# A two-helix minibinder on nucleoid-associated protein B7Y25_05155

The target is the nucleoid-associated protein B7Y25_05155 from Pseudomonadota.

Target sequence: MQNFSKMMKEAQKLQSNMASIQEKVAQQTVEGSSGAGLVKILFNGKGDVLSISLDPSLLNPDEGDVLEDLLVAAFSDGKHKAEAMMADEMEKVMGGMKGLGGLSLPF

Starting binder sequence: SSPFLDLLRRIYQLFRAALEGPDPEDLEAAYELLRELLMEMLRLAFSESDRESVIEFAEPMRREFQRAMRRREERRRRRRHS

Predicted starting complex, target first:
């Protein structure tokens, strides 16, 4: 069927484009941070945590709740950055076809 | 809408197009490729909402595929006996 051939070609194109996303994000890192850089968490493009860096000033045993809050914030920041990078790559796969997604009214 | 959801919709659109084919082998090949794309979407998902969306697309796809394969297998058996 002609519709089947067209469908398979589109599916194979999408498969190739998604493999490209996988390659790009697997080799990239993002850094989540909080406390103006006192906490830094390095993630890979898949969102795995690769390392954590803490400013020594945060190692006060009387202020553990401050460290915990900053860790949560840095993790959230890194996750949002990784999500944004992935969304950008996915938008490229959809090809600028959605470049008019916020389309102006025809006037 | 999110680029993640847009990709899921595209995968489903391709599946709907594949359902128009009469041969069980064509539909099976298409479904296997599209199911693999859904698995890749799961690997790319960062949020529980995105993971839930993959499942919400995959369930009806699987059910429609199973129904369609039974009907197409009946036609395929007739061709083998002709």
């Amino acid at each position: 069927m002609q519709n089947f051939s067209k469908m398979m070609k589109e599916a194979q194109k999408l498969q190739s484009n998604m493999a490209s996303i996988q390659e790009k994000v697997a080799q990239q890192t993002v850094e989540g941070s909080s406390g103006a850089g006192l906490v830094k968490i390095l993630f890979n493009g898949k969102g795995d945590v690769l390392s954590i860096s803490l400013d020594p000033s945060l190692l006060n045993p009387d202020e553990g709740d401050v460290l915990e809050d900053l860790l949560v914030a840095a993790f959230s920041d890194g996750k949002h950055k990784a999500e944004a990078m992935m969304a950008d790559e996915m938008e490229k796969v959809m090809g600028g076809m959605k470049g008019l997604g916020g389309l102006s009214l025809p006037f | 809408s999110s680029p993640f959801l847009d990709l899921l919709r595209r995968i489903y659109q391709l599946f709907r197009a594949a359902l128009e084919g009469p041969d069980p082998e064509d539909l099976e090949a298409a479904y296997e490729l599209l199911r693999e794309l859904l698995m890749e979407m799961l690997r790319l998902a960062f949020s529980e909402s995105d993971r839930e969306s993959v499942i919400e697309f995959a369930e009806p796809m699987r059910r429609e595929f199973q129904r369609a394969m039974r009907r197409r297998e009946e036609r395929r058996r007739r061709r083998r006996h002709s």

Every structure and every verdict on binding below is computed, not measured in an experiment.

## The middle of helix 2 and its neighbors

Step 1 makes a single swap in the binder's helix 2, L37T, with the starting design as the parent. It is predicted to impair binding. In the parent, Leu37 packs against the target's Leu14, Gln15 and Met18; Thr37 keeps Leu14 and Met18 but loses Gln15. Threonine is smaller and more polar, so it probably fills this nonpolar patch less well. The parent stays.

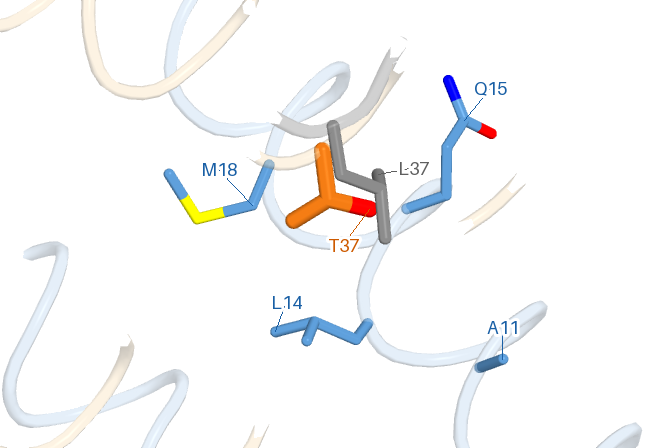
Close-up of L37T, with the old side chain in gray, the new one in orange and the target's Ala11, Leu14, Gln15 and Met18 in blue. Dashes in these pictures mark polar contacts in a single prediction; the description keeps to bonds found in a majority of the models.

Step 2 combines F4A and A18M in helix 1 with D26P and A30H in helix 2. Together they are predicted to be strongly damaging, and the model no longer places the binder with any confidence, so there are no new contacts to read. In the parent, Phe4 packs on the target's Met90, Asp26 on Phe4, and both Ala18 and Ala30 on Met7. Larger side chains at the two alanines may crowd Met7, but no single swap can be blamed. The parent is unchanged.

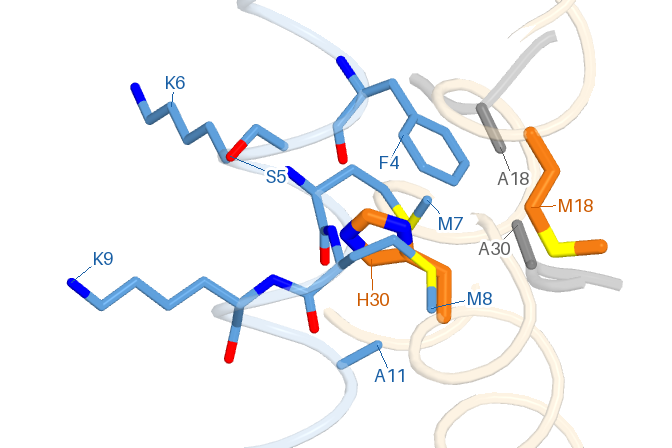
Close-up of A30H and A18M, laid onto the earlier design's pose, near the target's Phe4, Met7, Met8 and Ala11.

Step 3 tries D6E in helix 1, D26L and L33H in helix 2, and F46Y in the loop after it. The set is predicted to be highly deleterious, again without a trustworthy placement. The parent's Leu33 packs on the target's Ala11, Gln12 and Gln15, while Phe46 sits against Lys46, Gly47, Ala82, Glu83 and Met86. Histidine brings polarity to the first site and tyrosine a hydroxyl to the second; either could contribute, and the step cannot separate them. The parent carries on.

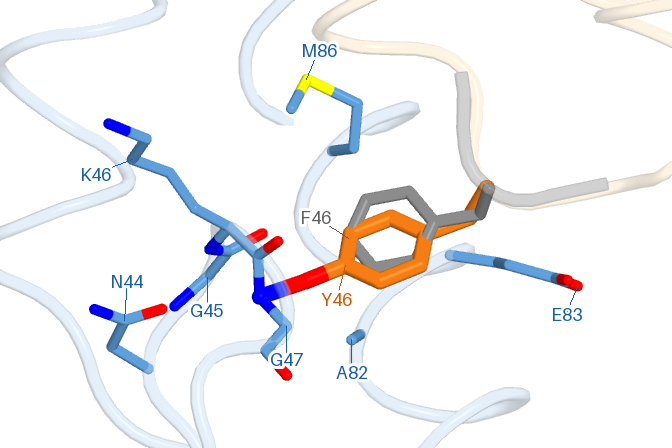
Close-up of F46Y beside the target's Lys46, Gly47, Ala82, Glu83 and Met86.

Step 4 brings D6E in helix 1, P22K in the loop between the helices, and L33Q and E40N in helix 2. The modelled interface deteriorates, and the binder shifts on the target. Gln33 now touches only the target's Met8, Lys22 loses Pro22's contact with Met1, and Asn40 trades Met18 and a hydrogen bond to Gln22 for contact and a hydrogen bond with Gln15. In helix 1, Phe4 moves from Met90 to Met18, and Leu7 leaves Met94 for Ala11 and Gln15. Replacing nonpolar Leu33 with a polar side chain is one plausible cause among several. The parent holds.

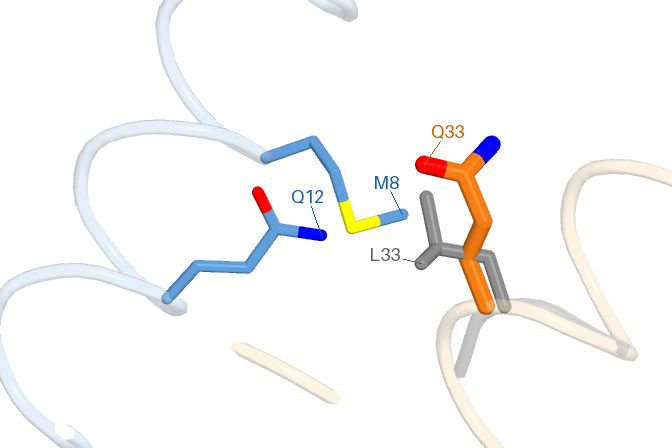
Close-up of L33Q, with the old binder laid onto the new pose, near the target's Met8 and Gln12.

## The loop at position 46

Step 5 joins L33M, E40R and M41Q in helix 2 to F46I in the loop. The combination is predicted to be damaging, and the binder settles in a different pose. Met33 still packs on Ala11 and Gln12, adds Met8, and its backbone hydrogen-bonds to the target's Gln15. Arg40 keeps a hydrogen bond to Gln22, whereas Gln41 leaves Met18 for Met97. Ile46 reaches only Ala87, perhaps because it is smaller than phenylalanine, though the changed pose clouds any comparison. The parent remains.

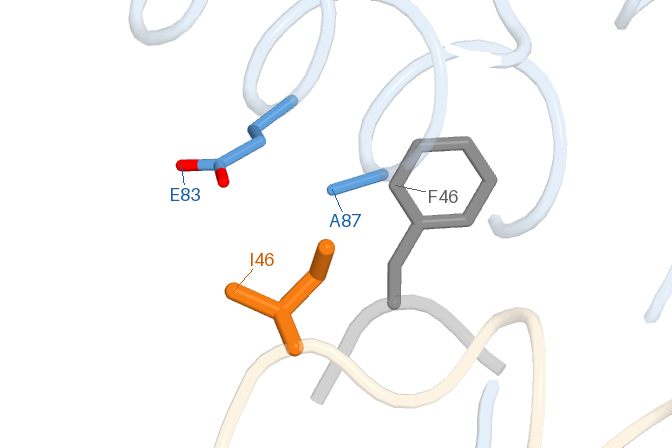
Close-up of F46I, with the old binder laid onto the new pose, near the target's Glu83 and Ala87.

Step 6 isolates the loop position with F46K. This swap is predicted to diminish binding. The lysine side chain hydrogen-bonds to the backbone of the target's Gly45 and Lys46 and packs on Glu83, but Phe46's contacts with Gly47, Ala82 and Met86 disappear. Elsewhere, the binder's Glu40 loses its hydrogen bond to Gln22. The new polar contacts probably do not repay the lost nonpolar ones. The parent is kept.

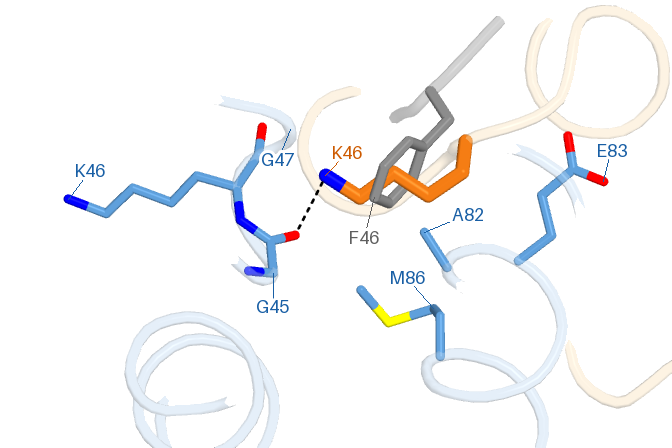
Close-up of F46K among the target's Gly45, Lys46, Gly47, Ala82, Glu83 and Met86.

Step 7 pairs the loop swaps F46E and S47Y with G21I at the other loop and L33H in helix 2. As a group they are predicted to be deleterious. Glu46 only grazes the target's Lys46, while Tyr47 gains contact with Lys79 and Glu83. Ile21 newly packs on Phe4, and His33 holds Met8 and Ala11 but not Gln12 or Gln15. A charged side chain in place of Phe46 likely suits Ala82 and Met86 poorly, although the other swaps may share the cost. The parent does not change.

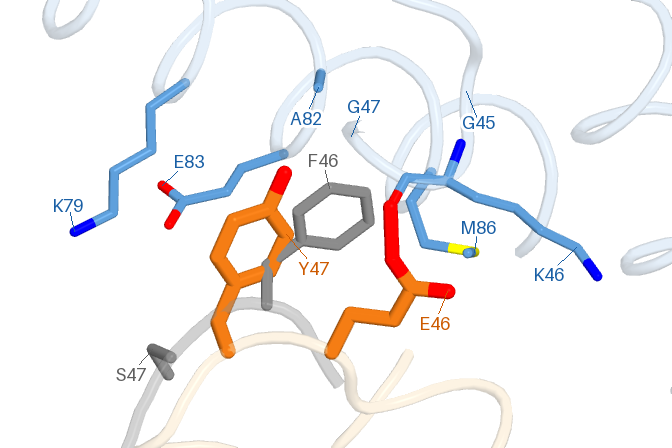
Close-up of F46E and S47Y near the target's Lys46, Lys79, Ala82, Glu83 and Met86.

Step 8 returns to the loop with one swap, F46M. It is predicted to improve binding. Met46 retains the target's Lys46, Ala82, Glu83 and Met86, giving up only Gly47 at this site; farther away, Leu37 loses Met18. Methionine stays long and nonpolar without the aromatic ring, which may suit this surface, but the contacts do not explain why it outranks phenylalanine. F46M is carried forward in the new parent.

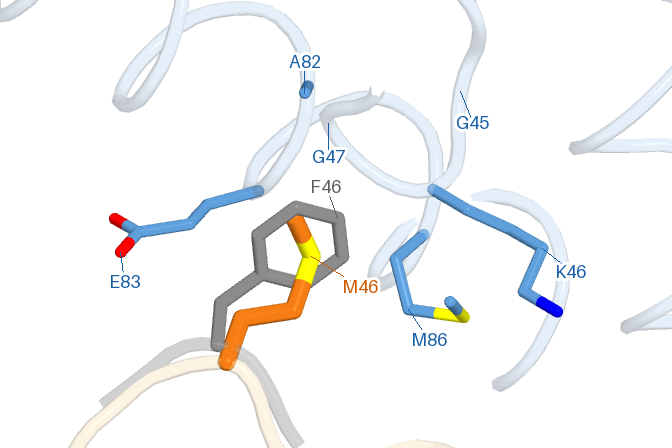
Close-up of F46M beside the target's Lys46, Gly47, Ala82, Glu83 and Met86.

## The methionine-rich surface under both helices

Step 9 puts F4R and E20P into helix 1 and E40N and L44Q into helix 2. The modelled interface deteriorates severely, and no dependable placement remains. In the parent, Phe4 packs on the target's Met90, and Leu44 on Gln22, Met86 and Met90. Arginine and glutamine bring charge and polarity to these methionines, a likely mismatch, but the proline and asparagine swaps cloud the picture. The parent stands.

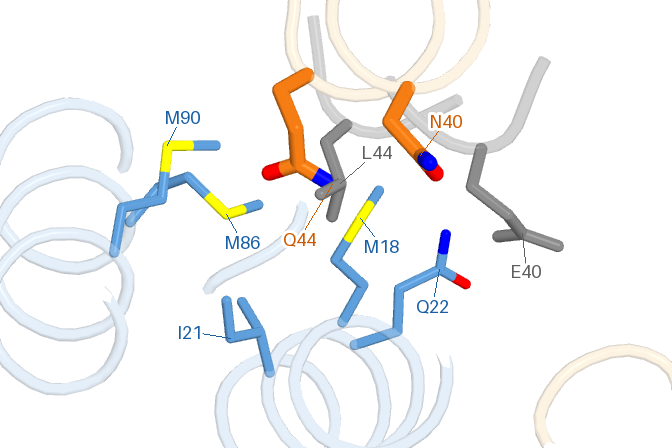
Close-up of L44Q and E40N, laid onto the earlier design's pose, near the target's Met18, Ile21, Gln22, Met86 and Met90.

Step 10 changes one helix 2 residue, L34K. It is predicted to be damaging, even though Leu34 makes only slight contact with the target's Ala11. Lys34 makes no lasting contact. Around it, Asp6 loses Met94, Leu7 loses Met90, and Ala18 exchanges Met7 for Phe4, while Arg10 gains Met94 and Glu36 a hydrogen bond to Gln15. The charge may be unwelcome near Ala11, but these mixed contacts do not settle the matter. The parent is retained.

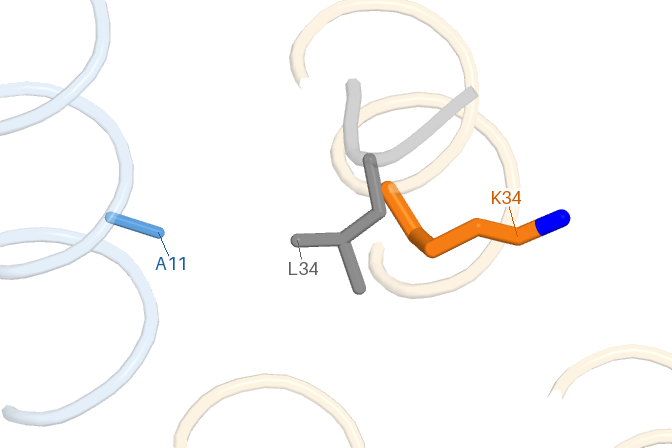
Close-up of L34K near the target's Ala11.

Step 11 tests F4Y, D6F and E20K in helix 1 with R43T in helix 2. The set is predicted to impair binding greatly, with no reliable pose. The parent's Phe4 packs on the target's Met90, Asp6 on Met94, and Arg43 lightly meets Gln22; Glu20 has no steady contact. Those contacts do not reveal which swap does the harm. The parent survives intact.

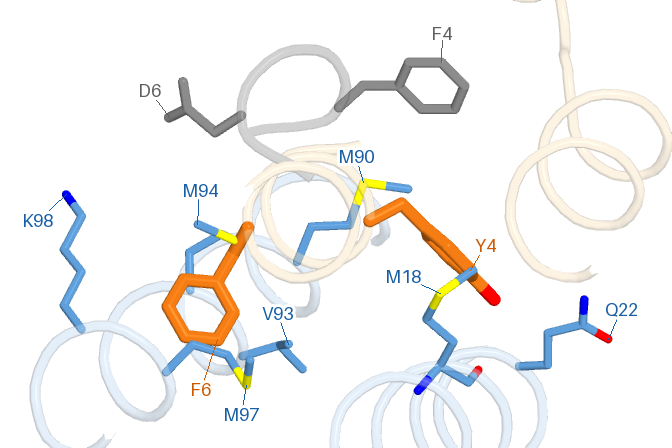
Close-up of D6F and F4Y, laid onto the earlier design's pose, near the target's Met90, Met94 and Met97.

## Acidic positions and the helix 1 core

Step 12 reverses a charge in helix 1 with D6R. The swap is predicted to be neutral. Asp6 packs on the target's Met94; Arg6 instead forms a salt bridge with Glu91. Arg10 gains Leu100, while Pro3 loses Glu91. Opposite charges attract, but this pairing seems to add little overall. D6R is not adopted.

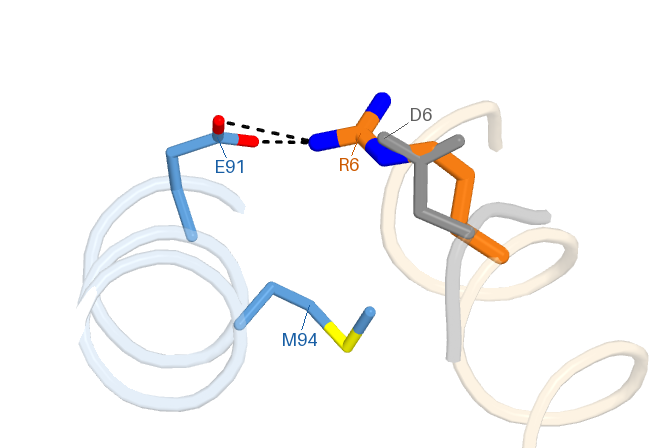
Close-up of D6R near the target's Glu91 and Met94.

Step 13 alters L14N and A18I in helix 1 and L33V and E40Q in helix 2. Together they are predicted to be deleterious, and the pose shifts. Asn14 keeps the target's Met7 but exchanges Glu10 and Ala11 for Asn3. Ile18 moves from Met7 to Asn3 and Phe4, Val33 from Ala11 to Met7, and Gln40 packs on Gln15 and Met18. Asparagine's polarity at a nonpolar contact is a possible cause, not an isolated one. The parent is untouched.

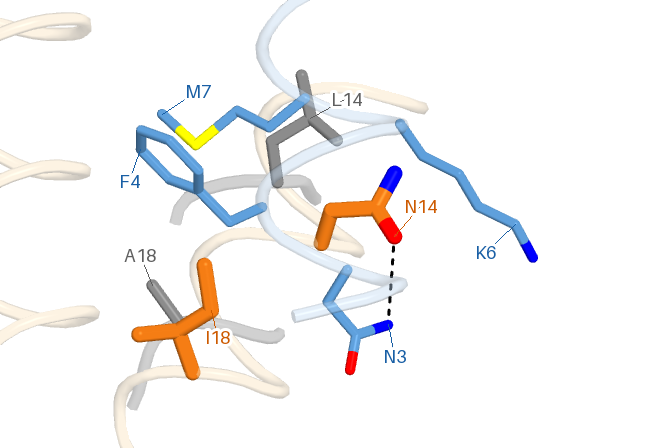
Close-up of L14N and A18I, with the old binder laid onto the new pose, near the target's Asn3, Phe4 and Met7.

Step 14 lengthens an acidic side chain in helix 2, D26E. It is predicted to be tolerated, with no real change in binding. Both Asp26 and Glu26 pack on the target's Phe4. The charge is the same and the size similar, which probably explains the even result. The parent keeps Asp26.

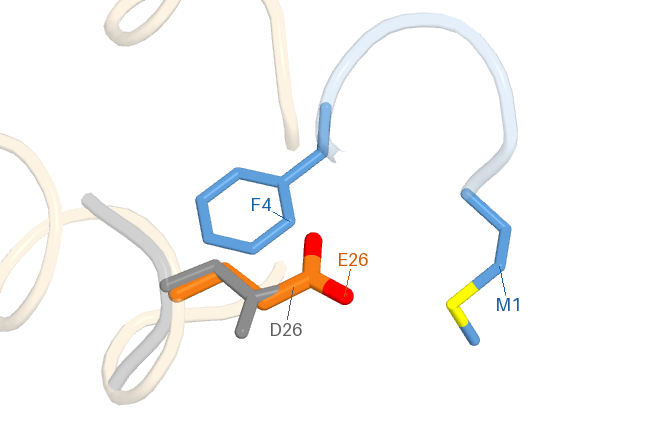
Close-up of D26E near the target's Met1 and Phe4.

Step 15 gathers R10A, Q13G and L14I in helix 1 with L44M in helix 2. The group is predicted to diminish binding. Ala10 loses Arg10's salt bridge with the target's Glu10 and its contact with Met97. Ile14 keeps Met7 and Ala11 but swaps Glu10 for Leu103, and Met44 trades Met86 for Ile21 while holding Gln22 and Met90. The missing positive charge at position 10 may matter, though the set does not isolate it. The parent persists.

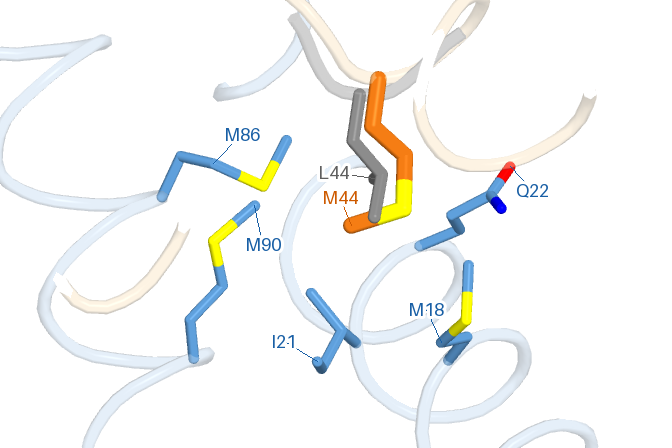
Close-up of L44M near the target's Met18, Ile21, Gln22, Met86 and Met90.

## Where the helices press on Met7 and Met18

Step 16 places P3Y, Q13G and L14V in helix 1 and L37P in helix 2. They are predicted to be extremely damaging together, and the complex cannot be placed with confidence. The parent's Pro3 packs on the target's Ala87, Met90 and Glu91, Leu14 on Met7, Glu10 and Ala11, and Leu37 on Leu14 and Gln15. Proline fits poorly inside a helix, so L37P is a reasonable suspect, but only a suspect. The parent endures.

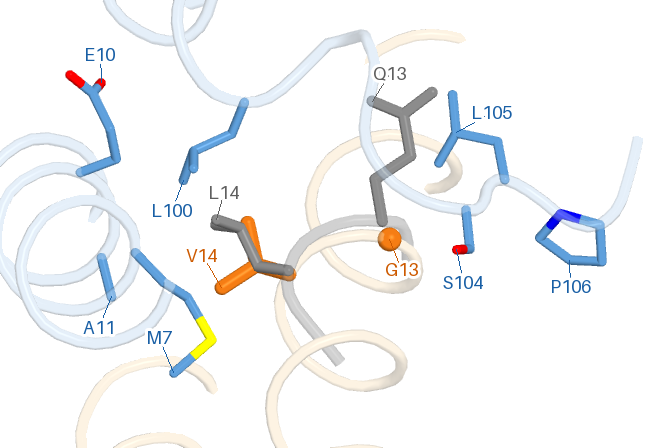
Close-up of L14V and Q13G near the target's Met7, Glu10, Ala11 and Leu105.

Step 17 assembles A17V in helix 1, D26E and L44M in helix 2, and S47N in the loop. The modelled interface improves. Val17 keeps the target's Met7 and adds Asn3; Met44 keeps Gln22, Met86 and Met90 and adds Met18 and Ile21. Glu26 still packs on Phe4, and Asn47 brushes Lys79 and Glu83. Asp6 loses Met94 and Arg10 loses Met97. Greater nonpolar reach from Val17 and Met44 may help, but the credit belongs to the set. All four swaps enter the new parent.

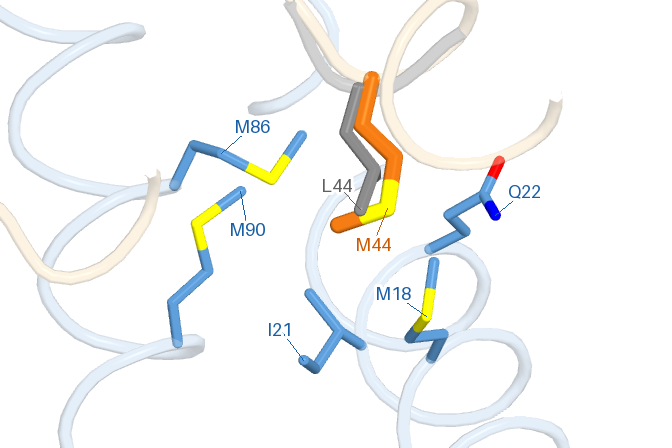
Close-up of L44M near the target's Met18, Ile21, Gln22, Met86 and Met90.

Step 18 repeats D6R in this changed background. Once more it is predicted to be neutral. Asp6 now lies near the target's Glu91, a like charge, and Arg6 replaces that with a salt bridge; Arg10 also regains Met97. Even so, the added attraction appears to count for little. Asp6 stays in the parent.

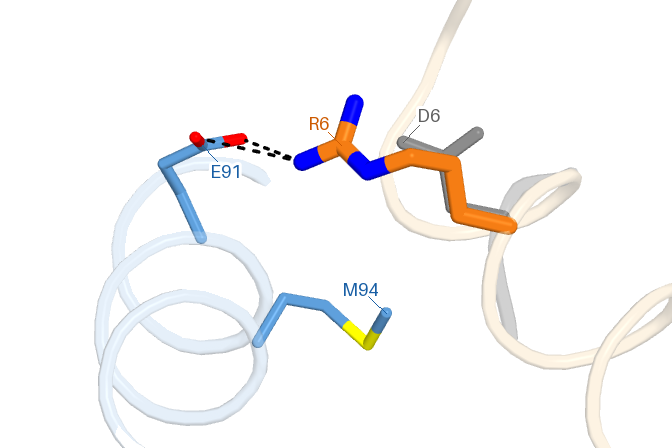
Close-up of D6R near the target's Glu91 and Met94.

Step 19 trims a helix 2 side chain with M41A. It is predicted to be advantageous. Met41 packs on the target's Met18, which Ala41 scarcely reaches; Leu7 now packs there instead, and Gln13 loses Phe107. The smaller side chain may leave room for Leu7, though the contacts cannot prove it. M41A joins the parent.

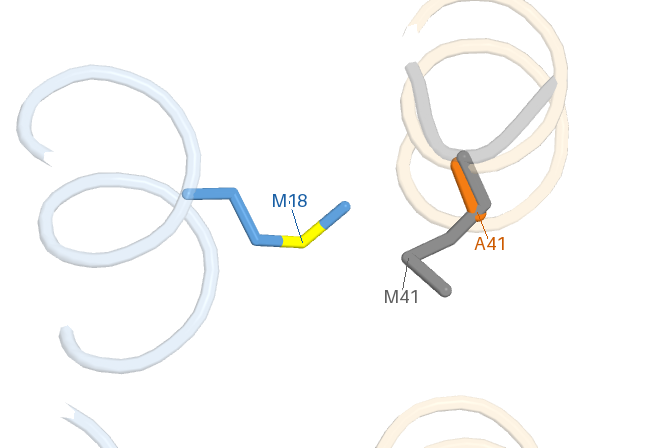
Close-up of M41A near the target's Met18.

This parent is the best design of the run, predicted to bind far better than the start. It carries A17V, D26E, M41A, L44M, F46M and S47N.

Final binder sequence: SSPFLDLLRRIYQLFRVALEGPDPEELEAAYELLRELLMEALRMAMNESDRESVIEFAEPMRREFQRAMRRREERRRRRRHS

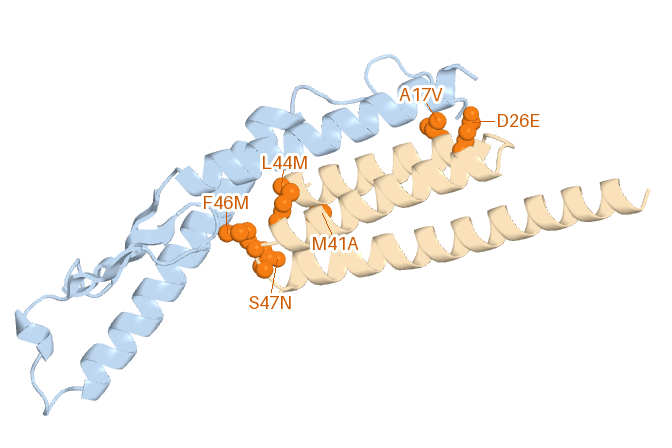
The whole final complex, with the target in pale blue, the binder in pale orange and the side chains that differ from the start as orange spheres.

## What this target wants from a binder

The predictions favor nonpolar side chains across the target's methionine-rich surface. In helix 1, Phe4 and Leu7 meet Met90, with Leu7 also reaching Met18 and Met94, and Leu14 covers Met7 and Ala11. In helix 2, Leu33, Leu37 and Met44 carry the contact from Met8 to Met90. The case for Leu37 is firmest, since threonine alone is predicted to hurt; replacements at positions 4, 14 and 33 lose only in mixed sets.

In the loop, position 46 favors methionine over phenylalanine. Lysine alone is predicted to impair binding there, while tyrosine, isoleucine and glutamate fail in company. Met44 appears in both a losing and a winning set, so it is compatible with good predicted binding but not proven helpful.

Size matters locally. Alanine is favored at position 41, and valine at 17 belongs to a successful set, whereas larger residues at 18 appear only in unsuccessful ones. Charge brings little at position 6, where arginine is neutral twice, and position 26 accepts either acid. Glu40, which contacts Met18 and Gln22, is best left alone, although no step tests it singly. Lysine at 34 is best avoided, even though Leu34 hardly meets the target.